# Designing a minibinder for a MOSC domain-containing protein

The target is a MOSC domain-containing protein from Gammaproteobacteria.

Target sequence: MRWRSLLPPWRRSAPAPRLAAIFVSPRAGAPMQALRAADAATGQGLVGDRYQTGSGHWHPVESCQVTLISADDLGRAQRRLPVALDHGEHRRNLVISGMRTRALEGRRFRIGTAQFEYWKPRPPCGYINQVTGENMAKALGRNSGVCLLVLEGGRLEVGDAVILEPPETA

Starting binder: NNEDEAGQKAVDDQYPLQQELSELLEAGDVEAAREKLKEMEEYIEANKDQDDFVKWLHNYHLKAYKEALEAVEKKQQ

A model of the two together, with the target as the first chain:
């Protein structure tokens, strides 16, 4: 256990994409809460989140099981805003680092023991502007995140690798 | 600036319409949902001169709610 994997230098040249943050909200309009870990429920969402219980703002047609945005895309939006996005103001469940959100389009991937599939873009709504009083919708723009399906439930922890599956398994 | 504010308003004004549509569709009130959807269409037409992002967002939601209405209608038949 104390033996950590020591990769050759050529295998360590770039950081792997990772889960950087987890946010949930128990109901529509409630503040997002940061978690160190969460359970994903197959076909439903993150346990304790508004989408998993069907109590979010979005009707089932508009709803997602899990929402995700990359830290890179948040950073771009952050440069256009006078407010920070550190406490889940973006209202996305998962923040990943080391890749752009667009890299997940059309893909299946694993985080921890859970498996996800890209579903559709997750554009901002008018509510997100009301949360901060800023034009967050425009700052996020078309790179505002994605909706995911939970194909196989499992546990996620901040720091878990994001592992893309080959396109042929989709 | 005035252009950013107009774009923000065009996005913000859609939220109450979306909330009402979602509630009506959840209740299965197809007739009321259709009327609210027409109101959304009229707003989008009045804002057709907004920038490409606003237009994309408006049409994304319009399409999603039209599909939702069709799905609710089919379940009632």
């Amino acid at each position: 256990m104390r033996w950590r994997s020591l990769l050759p230098p050529w295998r360590r040249s770039a950081p792997a994409p990772r889960l950087a943050a987890i946010f949930v909200s128990p109901r529509a309009g409630a503040p997002m809460q940061a978690l160190r870990a969460a359970d994903a429920a197959t076909g439903q969402g993150l346990v304790g989140d508004r989408y998993q219980t069907g109590s979010g703002h979005w009707h089932p047609v508009e709803s997602c099981q899990v929402t995700l945005i990359s830290a890179d895309d948040l950073g771009r939006a952050q440069r256009r805003l006078p407010v920070a996005l550190d406490h889940g103001e973006h209202r996305r469940n998962l923040v990943i680092s080391g890749m752009r959100t667009r890299a997940l389009e059309g893909r299946r991937f694993r985080i921890g023991t859970a498996q996800f599939e890209y579903w559709k873009p997750r554009p901002p709504c008018g509510y997100i502007n009301q949360v901060t009083g800023e034009n967050m919708a425009k700052a996020l723009g078309r790179n505002s995140g994605v909706c995911l399906l939970v194909l196989e439930g499992g546990r996620l922890e901040v720091g878990d690798a994001v592992i893309l599956e080959p396109p042929e398994t989709a | 600036n005035n252009e950013d504010e107009a774009g923000q308003k065009a996005v913000d004004d859609q939220y109450p319409l979306q909330q009402e549509l979602s509630e009506l569709l959840e209740a299965g009130d197809v007739e009321a949902a259709r009327e609210k959807l027409k109101e959304m269409e009229e707003y989008i037409e009045a804002n057709k001169d907004q920038d490409d992002f606003v237009k994309w967002l408006h049409n994304y939601h319009l399409k999603a709610y039209k599909e939702a209405l069709e799905a609710v209608e089919k379940k009632q038949q």

All structures and binding effects described here are computed predictions, not measurements.

## Helix 3 and the target's loops

The first candidate, Y60E in the binder's helix 3, ranks better than the starting design. Tyrosine hydrogen-bonds to the backbone of target P121 and lies against P123; glutamate keeps only the P123 contact. Elsewhere, binder F53 leaves target P124, while binder H61 gains a hydrogen bond to that proline's backbone. Removing the ring may let the helix settle differently. Y60E is carried forward.

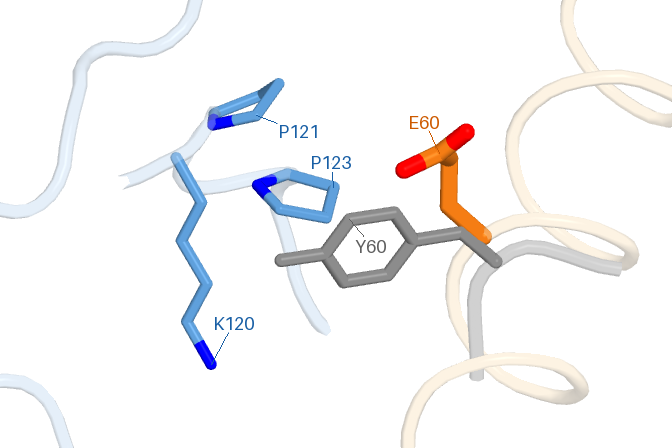
Y60E near target K120, P121 and P123, with the old side chain gray, the new one orange and target residues blue. Only one of the repeated predictions is pictured each time, with dashes for its possible hydrogen bonds; the discussion ignores those that don't recur across predictions.

With F53L, predicted affinity falls below that of the best design so far. Phenylalanine rests on target A137, K138 and G141, whereas leucine misses A137. Alanine and glycine leave a shallow surface that a flat ring probably covers more fully.

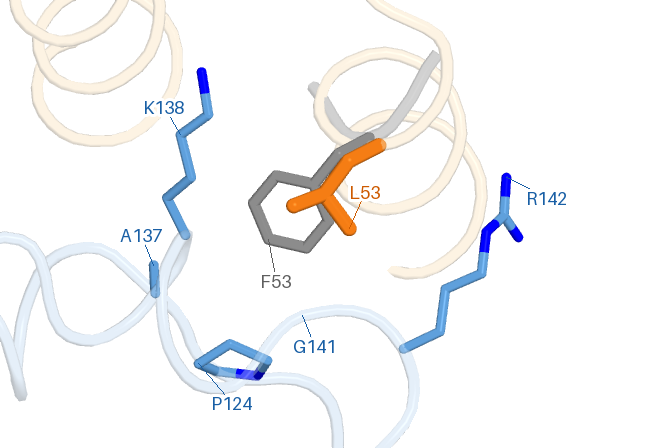
F53L with target P124, A137, K138, G141 and R142.

Y65W, farther along helix 3, also scores below the best design so far. The larger ring trades tyrosine's contact with target V61 for contacts with H59 and P60. Aromatic rings often suit histidine and proline, so this exchange alone does not explain the decline.

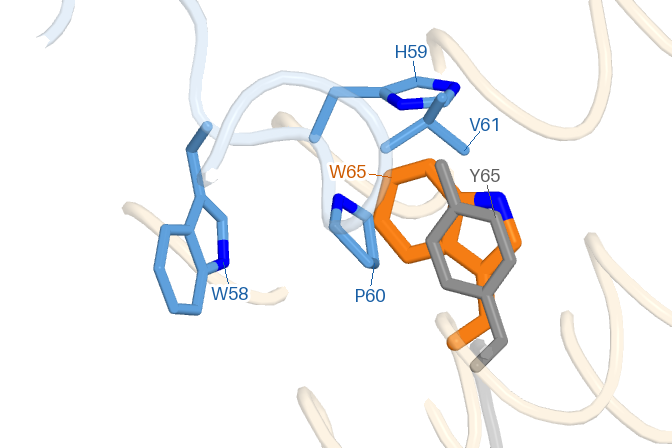
Y65W beside target W58, H59, P60 and V61.

D52H is expected to hurt binding. Both side chains only graze target R142, although binder Q18 and Y65 gain contacts with target W58, and binder H61 with P123. The cost may come from removing a negative charge near an arginine, which can attract without close contact.

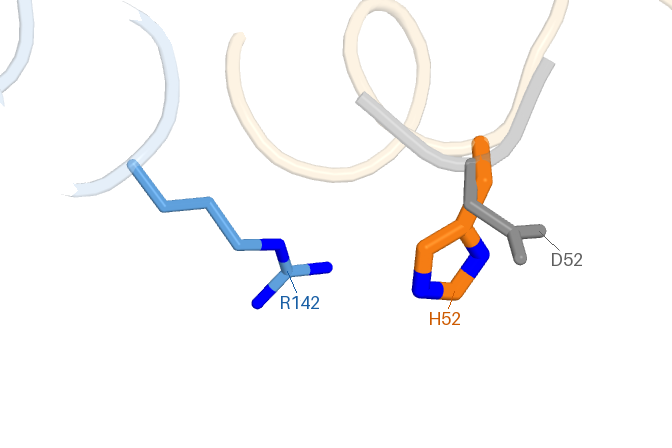
D52H near target R142.

The next candidate, H61M, ranks worse. Histidine hydrogen-bonds to the backbone of target P124, while methionine finds no lasting contact. A proline's backbone offers only a carbonyl oxygen for such a bond, and methionine's side chain has no donor to meet it.

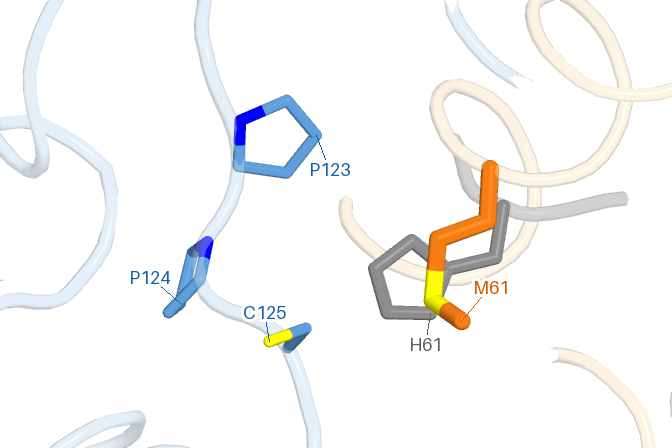
H61M beside target P123, P124 and C125.

L57W leaves predicted affinity about level. Leucine lies against target P123 and P124; tryptophan gives up P123 but stays on P124 and hydrogen-bonds to its backbone. Binder H61 loses its own bond there and contacts P123 instead. The donors appear to trade roles without net benefit, and the binder keeps L57.

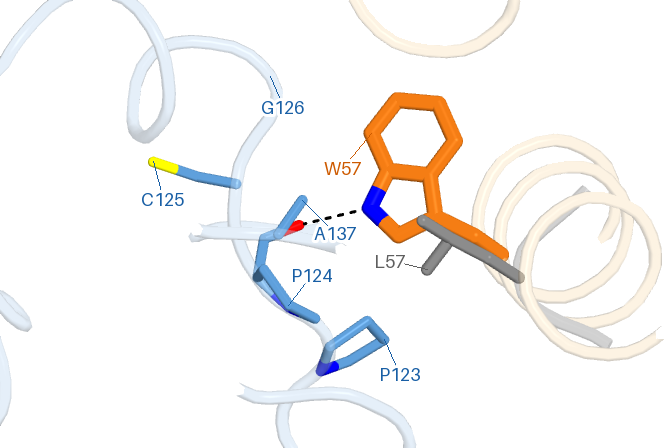
L57W with target P123, P124, C125, G126 and A137.

## Helices 1 and 3 against the target's helices and P124

In the binder's helix 1, D12Q lowers predicted affinity. Aspartate hydrogen-bonds to target N129, but glutamine merely brushes G126, N129 and Q130. Its extra methylene may put the amide out of position, and a new contact between binder H61 and target P123 does not compensate.

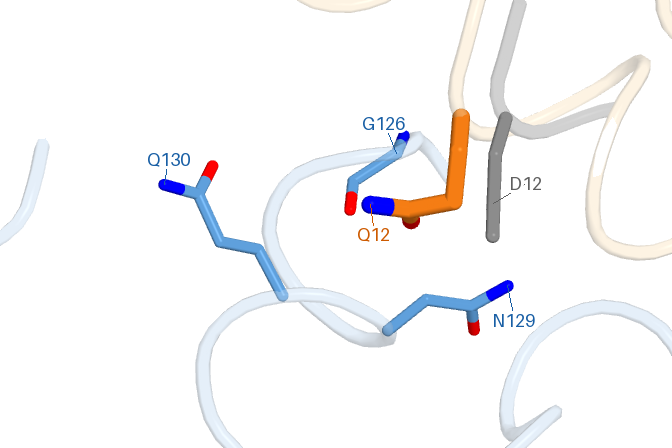
D12Q near target G126, N129 and Q130.

Back on helix 3, H61D scores below the best design so far. The bond to the backbone of target P124 disappears, and aspartate hardly reaches target V61. Binder F53 also replaces L57 against P124. Like methionine, charged aspartate cannot donate to a carbonyl, which suggests that a donor matters here.

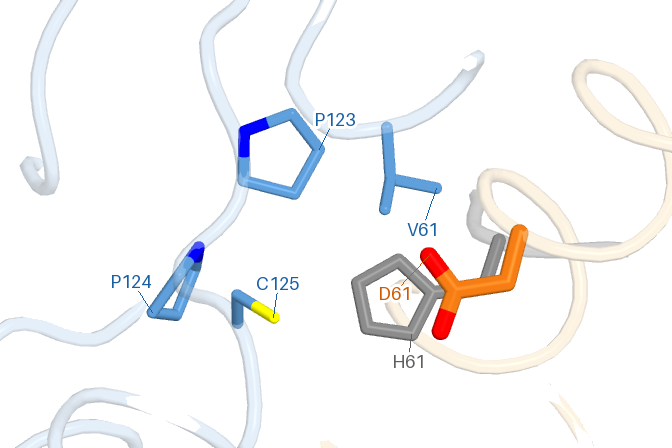
H61D with target V61, P123, P124 and C125.

Predicted affinity drops with F53W. Tryptophan retains target A137 and K138 but loses G141. Binder W56 gains a contact with target P124, while the salt bridge from binder D51 to target K138 breaks. The bulkier ring seems to fit less well and disturb the neighboring charge pair.

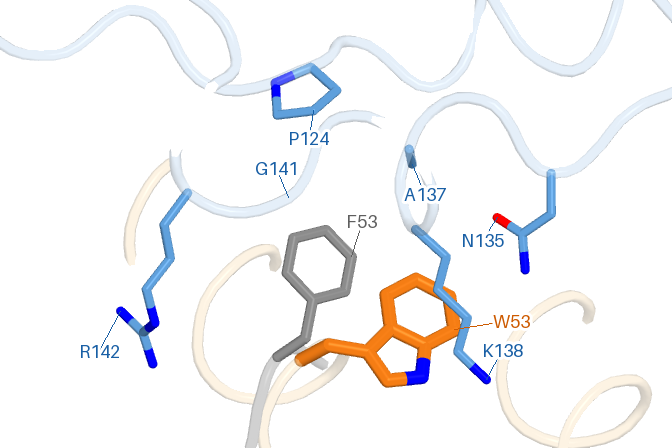
F53W among target P124, N135, A137, K138, G141 and R142.

D12L ranks about the same as the best design so far. Leucine cannot keep aspartate's hydrogen bond to target N129, but it nestles against N129 and Q130. Binder Q8 now touches and hydrogen-bonds to N129, and binder S22 bonds to target H59. These gains plausibly offset the loss, and the substitution is not kept.

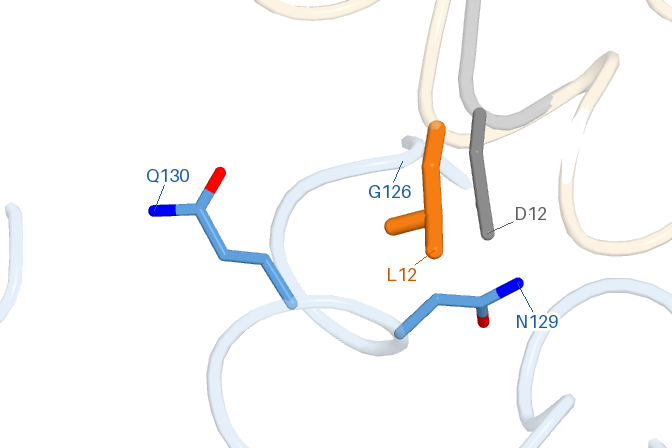
D12L near target G126, N129 and Q130.

The candidate with F53T ranks worse. Of phenylalanine's partners, small, polar threonine reaches only target K138. Binder W56 and L57 pick up the vacated G141 and A137, apparently without making up for the ring. With smaller and larger replacements both falling short, phenylalanine looks well matched to this patch.

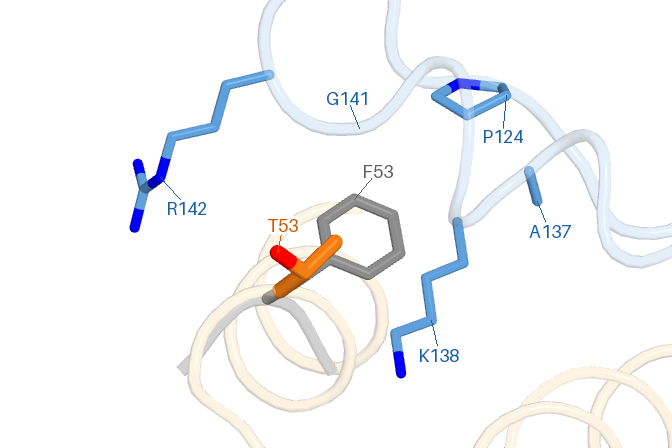
F53T with target P124, A137, K138, G141 and R142.

## Along helix 1

Y15E is expected to weaken binding. Glutamate preserves tyrosine's contacts with target G126 and Y127 and even adds a hydrogen bond to the backbone of Y127. That bond may not repay the loss of a broad aromatic surface and the cost of partly shielding a charge from water.

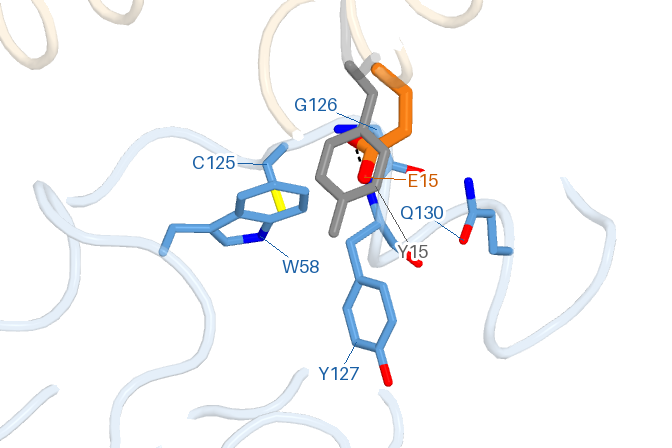
Y15E with target W58, C125, G126, Y127 and Q130.

Q8K raises predicted affinity. Glutamine and lysine both lie against target N135, so the contacts give no clear reason. The positive charge may suit the nearby target E134, though no salt bridge appears. Q8K joins Y60E in the best design so far.

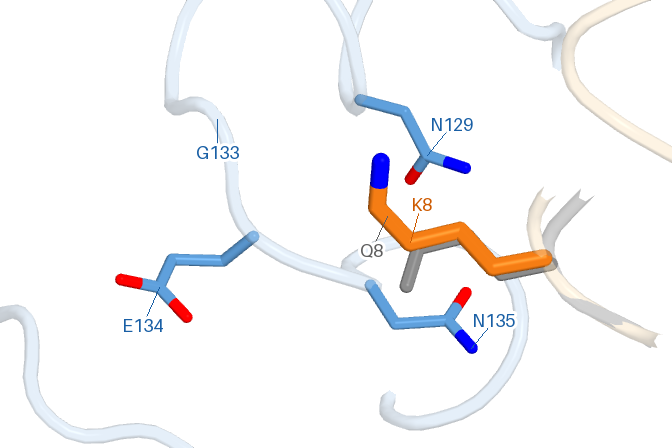
Q8K near target N129, G133, E134 and N135.

L25Y makes no appreciable difference to the ranking. Leucine touches target W58, whereas tyrosine has no stable partner, and binder Y15 loses its contact with target C125. The unchanged prediction suggests that leucine's contact contributes little. L25 stays.

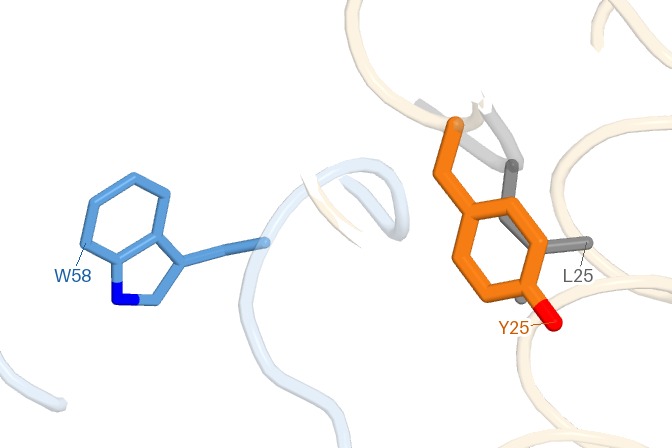
L25Y beside target W58.

D12N scores above the best design so far and is retained. Asparagine keeps aspartate's length and its hydrogen bond to target N129 while shedding the charge. Binder K8 gains a hydrogen bond to the backbone of target G133, and binder Y15 now contacts target H59 and hydrogen-bonds to E62. In exchange, Y15 leaves target Q130, binder Y65 loses a hydrogen bond to H59, and binder A68 leaves P60.

Neutrality alone seems insufficient, since glutamine ranks worse than aspartate and leucine only matches it. The advantage may lie in a neutral group that still bonds to N129, although only asparagine is tested alongside K8.

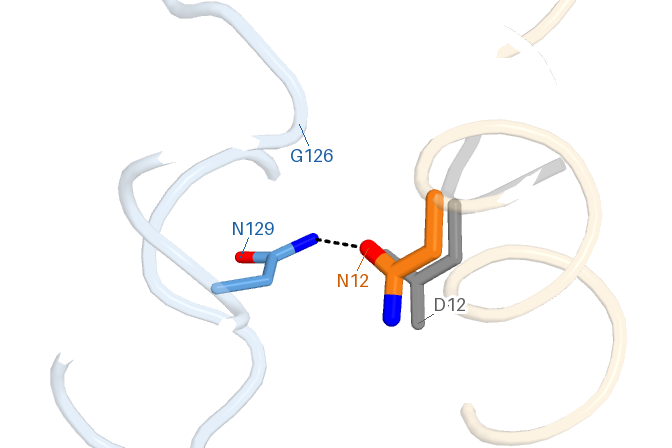
D12N near target G126 and N129.

## What the target wants from a binder

The best design overall carries Q8K/D12N/Y60E. It ranks far better than the starting design, and its interface is predicted with confidence.

Final binder: NNEDEAGKKAVNDQYPLQQELSELLEAGDVEAAREKLKEMEEYIEANKDQDDFVKWLHNEHLKAYKEALEAVEKKQQ

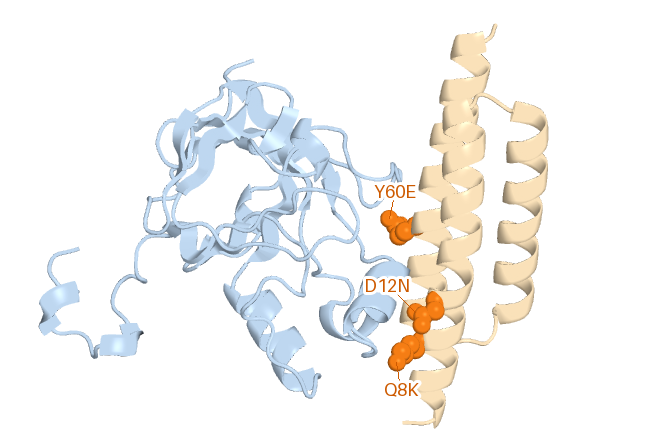
The final complex, with the target pale blue, the binder pale orange and the side chains changed by Q8K/D12N/Y60E as orange spheres.

On the binder's helix 1, the predictions favor lysine at position 8, beside target G133, E134 and N135, and a short, neutral amide at 12 to bond with target N129. At 15 they prefer tyrosine to glutamate; its ring lies against target H59, E62, C125 and Y127.

On helix 3, they favor phenylalanine at 53, covering target A137, K138 and G141, and a donor such as histidine at 61 for the backbone of target P124. Glutamate is preferred to tyrosine at 60, aspartate to histidine at 52, and tyrosine to tryptophan at 65. Position 57 accepts leucine or tryptophan against P124.

Binder D4 and D51 form salt bridges with target K138, and binder W56 rests on target P123 and R142, but these positions are not varied, so their importance is untested.

The predictions argue against resizing the ring at 53, removing the donor at 61 or placing glutamine at 12. Extra bulk brings no predicted gain wherever it is tried, and a new hydrogen bond is best judged together with what the substitution gives up.